# Side-chain preferences of a minibinder against an Acinetobacter CENP-V/GFA protein

The target is a CENP-V/GFA domain-containing protein from Acinetobacter. Its binding site consists mainly of strands and loops, with exposed hydrophobic side chains beside a cluster of basic residues.

Target sequence: MYTASCLCGGIQLRIHSEIPQIFVCHCQQCQKAQGSAFVAIAPIQTKDLEIVQGQALFQEYYATENKKRTFCKRCASPLFSARLDLPDVVRLRVGIVNEPVQGKIVSHAFTNNKAAWFEILDDAPQFAQALC

Starting sequence of the 89-residue minibinder: GKVYYSESGDVSVEVLDNGDLVVEMPNMAMFVIPDPDKVYVYELFFEEKDGEVDILMKQVSKETAKEEILEIAKKYSDEAVELLKKVLQ

Predicted starting complex, target first:
Amino acid sequence: MYTASCLCGGIQLRIHSEIPQIFVCHCQQCQKAQGSAFVAIAPIQTKDLEIVQGQALFQEYYATENKKRTFCKRCASPLFSARLDLPDVVRLRVGIVNEPVQGKIVSHAFTNNKAAWFEILDDAPQFAQALC
Amino acid sequence: GKVYYSESGDVSVEVLDNGDLVVEMPNMAMFVIPDPDKVYVYELFFEEKDGEVDILMKQVSKETAKEEILEIAKKYSDEAVELLKKVLQ
């Protein structure tokens, strides 16, 4: 079990599962949303994500009508993303977890979009592009 | 790792050195990652238009893993099912 919080502490979450694998997405939207080279996410079943406090601080950005990113409206911390047609799973931003996460990076998606100033040093599978 | 290809070339299954399986198909991948007491099965979708990779996750018992892996793969590709039958035997 893990705890998570946004930067200002107003949102507090509890994760009632392990986080054994971490997935990295290098797409440009993720770079913009994180203000960084990539996003590091873990899929969490929605039933295992508990909102302890701060639900009123959730703010959502809809990249499409089917995809949303949830963040703290007070401090802007990105929290998780989800597809509305796949409601049983959210993609948690691993960086908001308060305890040391035991999982490891197992994949890199969209590496054709990887920031030129960042170097991948692990041997996890890389997927250069998702399209044809 | 050893890689198996479908006849069309559109589907591959790789057995990584650590024992994980990676099934690659157009615009998606499956990962099969065994743990001491269970198996994690992930479905990754690489839709560039919407950005961030979408991920589904399922934990299955080792006793039912073969059947559940094949059932998941069948949603996407008969060729993936046929390759996985060879690898999981």

All structures and binding effects described here are computed, and would need experiments to confirm them. Each mutant is built on and compared with the current lead, initially the starting design.

## 1. Y40A

The sequence containing Y40A is predicted to bind the target far more loosely. Binder Tyr40 rests against target Pro20 and hydrogen-bonds to target Glu18. Alanine probably cannot reach either, although the mutant yields no reliable model of the complex to show this.

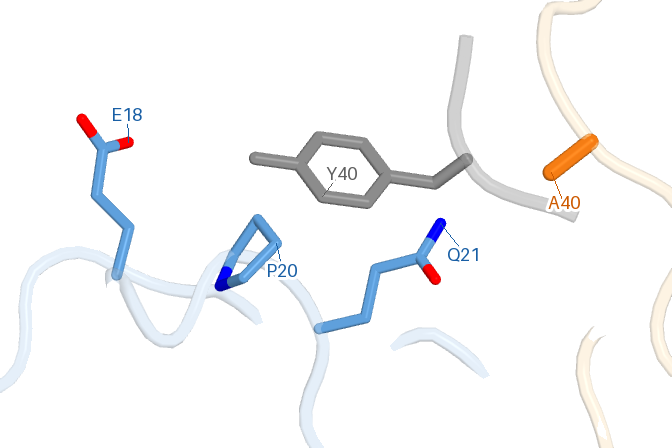
Y40A beside target Glu18, Pro20 and Gln21, with the old side chain gray, the new one orange and target residues blue. Dashes in these pictures mark polar contacts in a single prediction; only those that persist from model to model count as bonds in the text.

## 2. L56N

Under L56N, predicted affinity goes up, and this mutant becomes the current lead. Both leucine and asparagine at this strand position contact target Leu86, while binder Tyr40 loses its hydrogen bond to target Glu18. These contacts do not explain the gain.

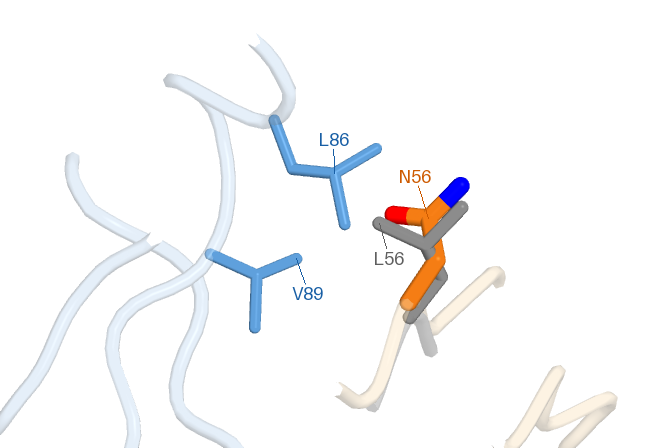
L56N beside target Leu86 and Val89.

## 3. Y40I

The Y40I mutant seems, as modelled, to bind about as strongly as the current lead, and is not retained. Isoleucine only grazes target Pro20 and Gln21, while binder Met57 gains contact with target Val89. The contrast with alanine suggests that position 40 needs some bulk, though not necessarily a ring.

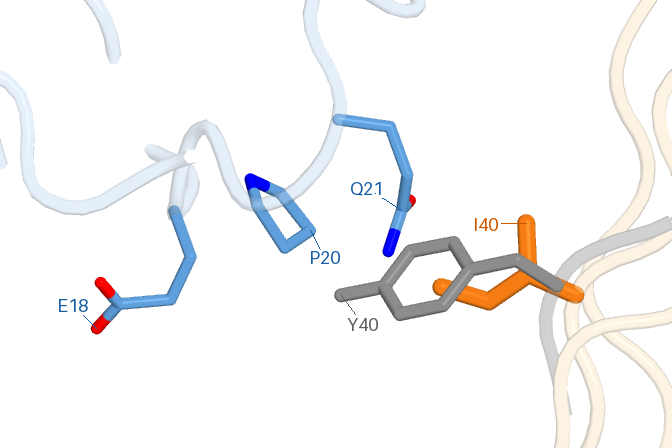
Y40I beside target Glu18, Pro20 and Gln21.

## 4. E24R/N56V

Applied to this binder, E24R/N56V is predicted to be highly detrimental to binding. In the current lead, Glu24 lies against target Phe127 and Asn56 against target Leu86. The mutant cannot be placed on the target with confidence, and the effect of the charge reversal cannot be separated from that of the valine.

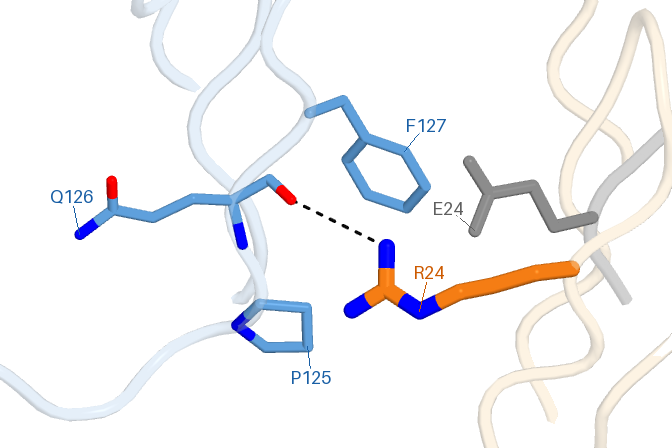
E24R beside target Pro125, Gln126 and Phe127.

## 5. D50H/Q59I

The sequence containing D50H/Q59I is predicted to bind more tightly and becomes the current lead. Binder loop residue 50 brushes target Gln29 before and after, with histidine also skimming target Phe110. Binder residue 59 remains in marginal contact with target Gln45. Such light contacts offer no clear explanation, and either substitution could be responsible.

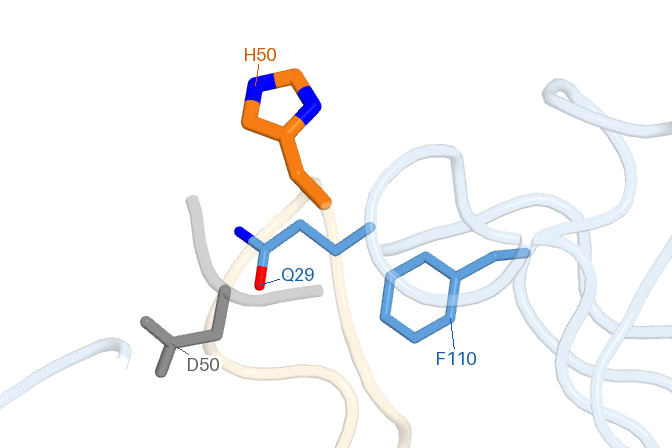
D50H beside target Gln29 and Phe110, with the old binder superimposed on the new pose.

## 6. L16F

Under L16F, computed affinity holds steady, and the current lead stands. Binder Leu16 packs against target Pro125, which phenylalanine scarcely reaches. This contact may therefore contribute little.

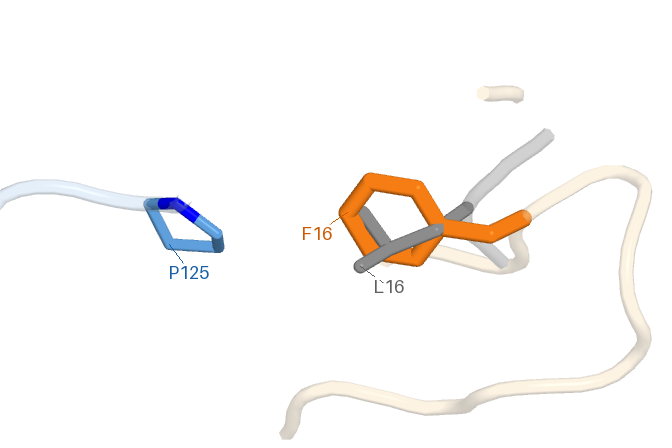
L16F beside target Pro125.

## 7. V22I/V53P

It seems from the prediction that V22I/V53P binds less strongly than the current lead. Binder Ile22 adds target Pro125 to the existing Phe127 contact. Binder Pro53 preserves valine's contacts with target Cys25, Ala109 and Phe110, and its backbone hydrogen bond to Arg91. Despite gains elsewhere, binder Leu16 and Phe31 lose target Pro125, and binder Ile55 loses target Ile41, so disturbed neighbouring packing may account for the decline.

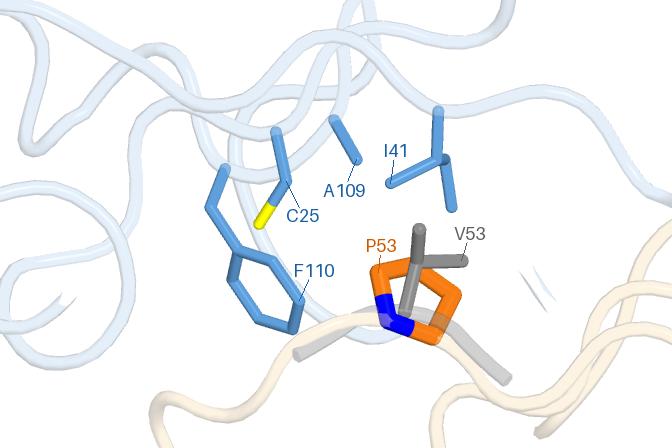
V53P beside target Cys25, Ile41, Ala109 and Phe110.

## 8. M57F

In this binder, M57F is predicted to be neutral for binding, so methionine stays. Phenylalanine keeps the contacts with target Pro43, Ile44 and Gln45, adding Val89 and a backbone hydrogen bond to Gln45. Lost packing between binder Ile55 and target Ile41 may offset these additions.

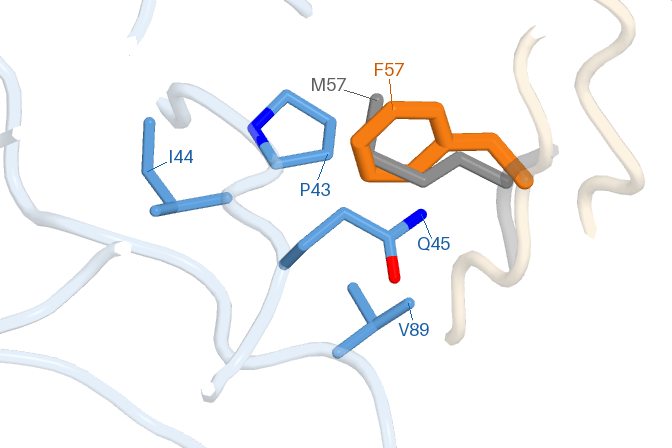
M57F beside target Pro43, Ile44, Gln45 and Val89.

## 9. F31W/L44I

The sequence containing F31W/L44I is expected to bind much more loosely. Binder Phe31 contacts target Ser107, Pro125 and Phe127, and tryptophan extends this to Val106 and Leu131. However, binder Ile44 barely reaches target Phe23, on which leucine rests, and binder Glu24 and Ala29 exchange target Phe127 for Leu131. The larger ring, the altered branching or both may unsettle the fit.

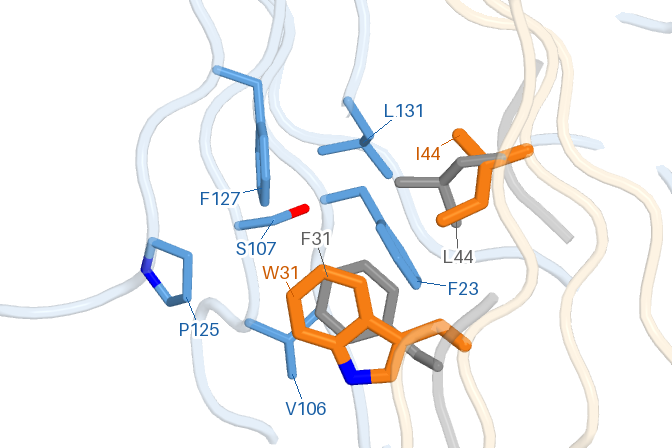
F31W/L44I among target Phe23, Val106, Ser107, Pro125, Phe127 and Leu131.

## 10. Y40I/L44I

Under Y40I/L44I, predicted affinity goes down. Binder Ile40 loosens the contact with target Pro20, while binder Ile44 still meets target Phe23. Binder Leu16 and Ile33 lose target Pro125 and Val106, respectively. Because Y40I alone is neutral in an earlier background, L44I is the likelier cause, perhaps because its branching near the backbone fits less well.

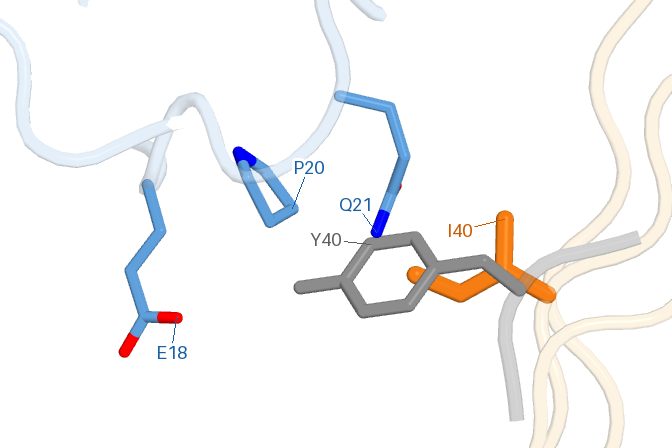
Y40I beside target Glu18, Pro20 and Gln21.

## 11. F31Q/E47D

The F31Q/E47D mutant appears in the computation to bind more strongly than the current lead, and replaces it. Binder Gln31 gives up the ring's contact with target Pro125 but keeps Phe127, and hydrogen-bonds to target Ser107 and the Val106 backbone. An amide plausibly suits these polar groups, which phenylalanine cannot satisfy. Binder residue 47 also switches its salt bridge from target Arg83 to Lys67, so neither substitution can be credited alone.

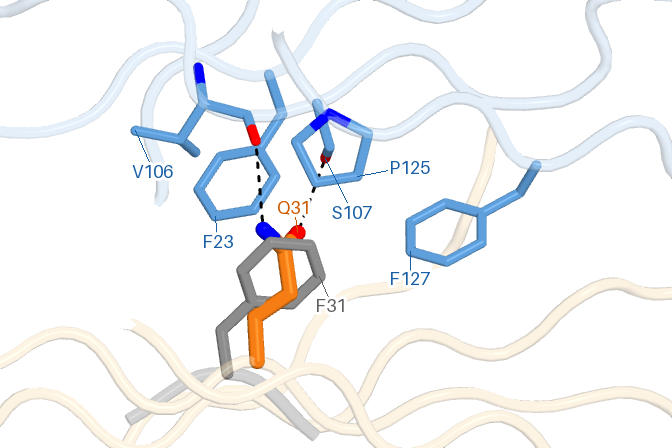
F31Q among target Phe23, Val106, Ser107, Pro125 and Phe127.

## 12. V22L/I55W

Applied to the current lead, V22L/I55W is predicted to be severely detrimental to binding. Binder Ile55 sits against target Phe23, Pro43 and Arg91; tryptophan trades Phe23 for Ile41, and binder Leu44 also loses target Phe23. Binder residues 22 and 31 both part from target Phe127. Poorer packing on these two target rings may explain the result.

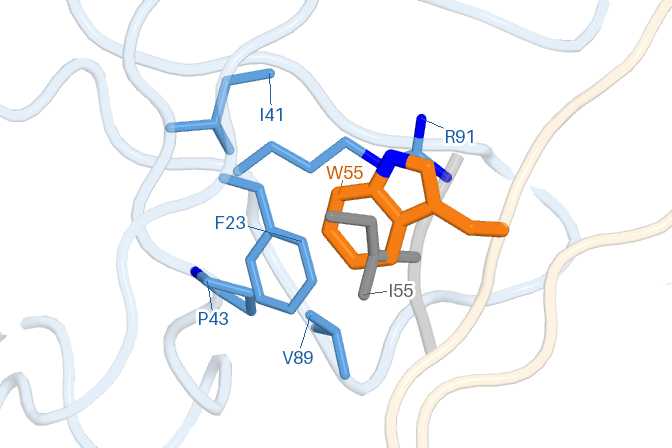
I55W among target Phe23, Ile41, Pro43, Val89 and Arg91.

## 13. A29F/Q31W

The sequence containing A29F/Q31W is computed to bind far more loosely. Binder Phe29 contacts target Phe127 as alanine does. Binder Trp31 replaces the hydrogen bonds to target Val106 and Ser107 with packing, while binder Leu16 and Val22 lose their hold on the target loop bearing Pro125. Crowding and lost hydrogen bonds are both plausible causes.

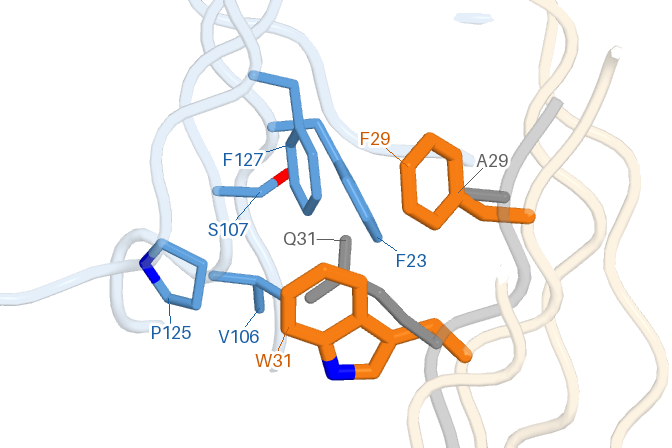
A29F/Q31W among target Phe23, Val106, Ser107, Pro125 and Phe127.

## 14. F46T/N56I

Under F46T/N56I, modelled affinity falls. Binder Phe46 reaches from a loop to target Ala109, Phe110, Phe127 and Gln129. Threonine keeps only Phe110 of these, adding target Ala130 and a backbone hydrogen bond with Leu131. Binder Ile56 retains target Leu86. Losing the ring may be the cost, although this pair does not isolate it.

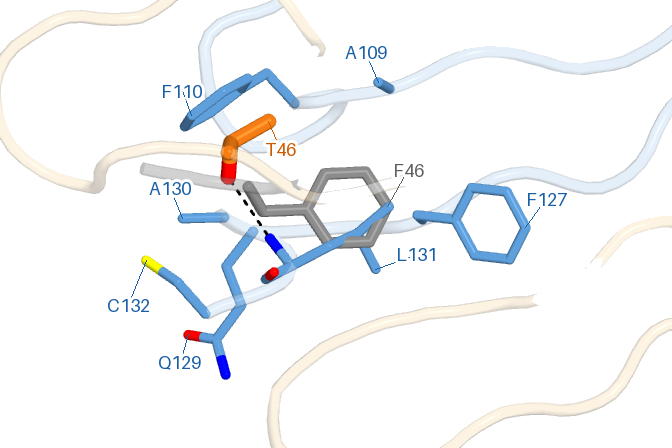
F46T among target Ala109, Phe110, Phe127 and Gln129 to Cys132.

## 15. H50K/I55D

The H50K/I55D mutant seems, by prediction, to bind far less strongly than the current lead, and in a different orientation. Binder His50 contacts target Thr64 and makes a backbone hydrogen bond to Lys67, whereas its replacement only grazes Thr64. Binder Asp55 forms a salt bridge with target Arg91 but abandons Phe23 and Pro43. The new charge pair apparently cannot repay the combined losses.

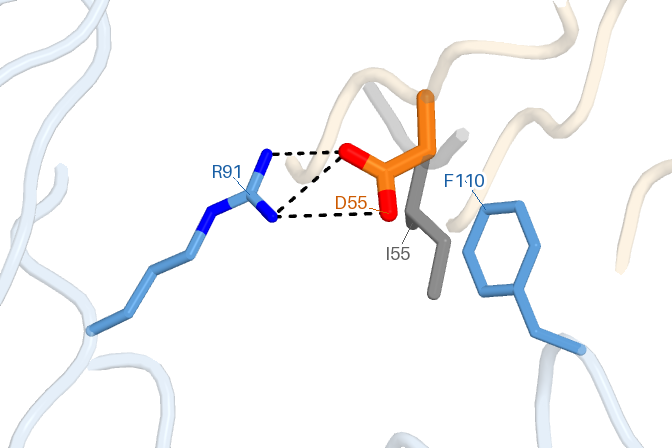
I55D beside target Arg91 and Phe110, with the old binder superimposed on the new pose.

## 16. F46V

Applied alone, F46V is predicted to be detrimental to binding. Valine retains target Phe110 and Gln129 but loses Ala109 and Phe127. As with F46T/N56I, binder Phe45 leaves target Leu86, and binder Glu48 loses its backbone hydrogen bond with target Cys132. The ring at position 46 thus appears both to cover this patch and to position its own loop.

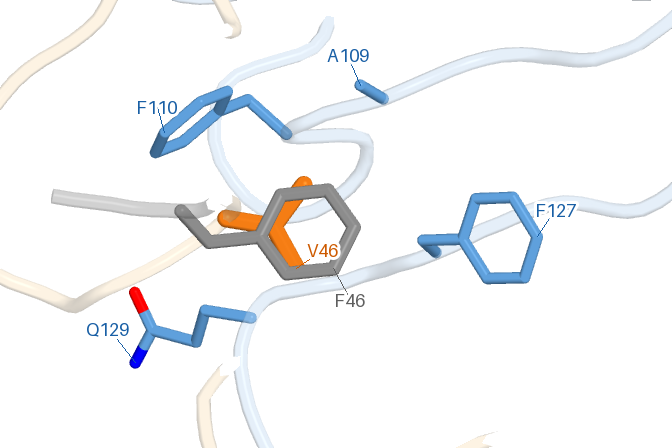
F46V among target Ala109, Phe110, Phe127 and Gln129.

## What the target asks of a binder

The best design of the series carries F31Q/E47D/D50H/L56N/Q59I. It ranks far above the start in predicted binding, with a confidently modelled interface.

Final sequence: GKVYYSESGDVSVEVLDNGDLVVEMPNMAMQVIPDPDKVYVYELFFDEKHGEVDINMKIVSKETAKEEILEIAKKYSDEAVELLKKVLQ

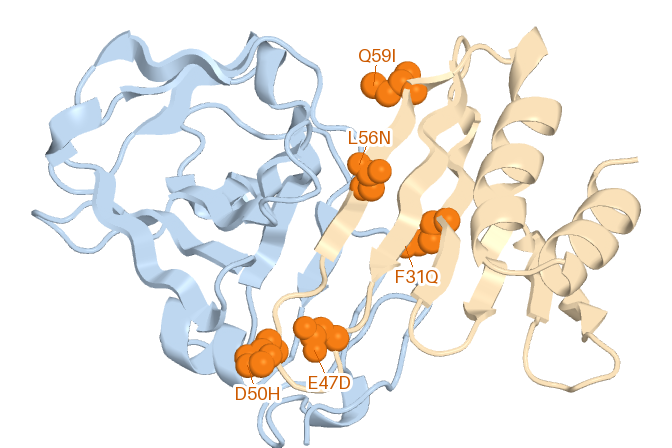
The final complex, with the target pale blue, the binder pale orange and side chains that differ from the start as orange spheres.

The predictions favor a hydrophobic centre, with binder Tyr42, Leu44 and Ile55 on target Phe23, and an aromatic ring at binder position 46 spanning target Ala109, Phe110 and Phe127. Binder Glu52 and Asp54 pair with the basic cluster of target Lys67, Arg69, Arg83, Arg91 and Arg93, although these acids, like Tyr42, are never varied.

Around this centre, the predictions favor a bulky binder residue at 40 and asparagine over leucine at 56. Gln31, hydrogen-bonded to the target, is favored together with Asp47, as is His50 together with Ile59. Binder positions 16 and 57 tolerate phenylalanine without benefit. The predictions argue against alanine at 40 and smaller side chains at 46 and, less certainly because the evidence comes from paired substitutions, against tryptophan at 31, isoleucine at 44, and either a large ring or an acid at 55.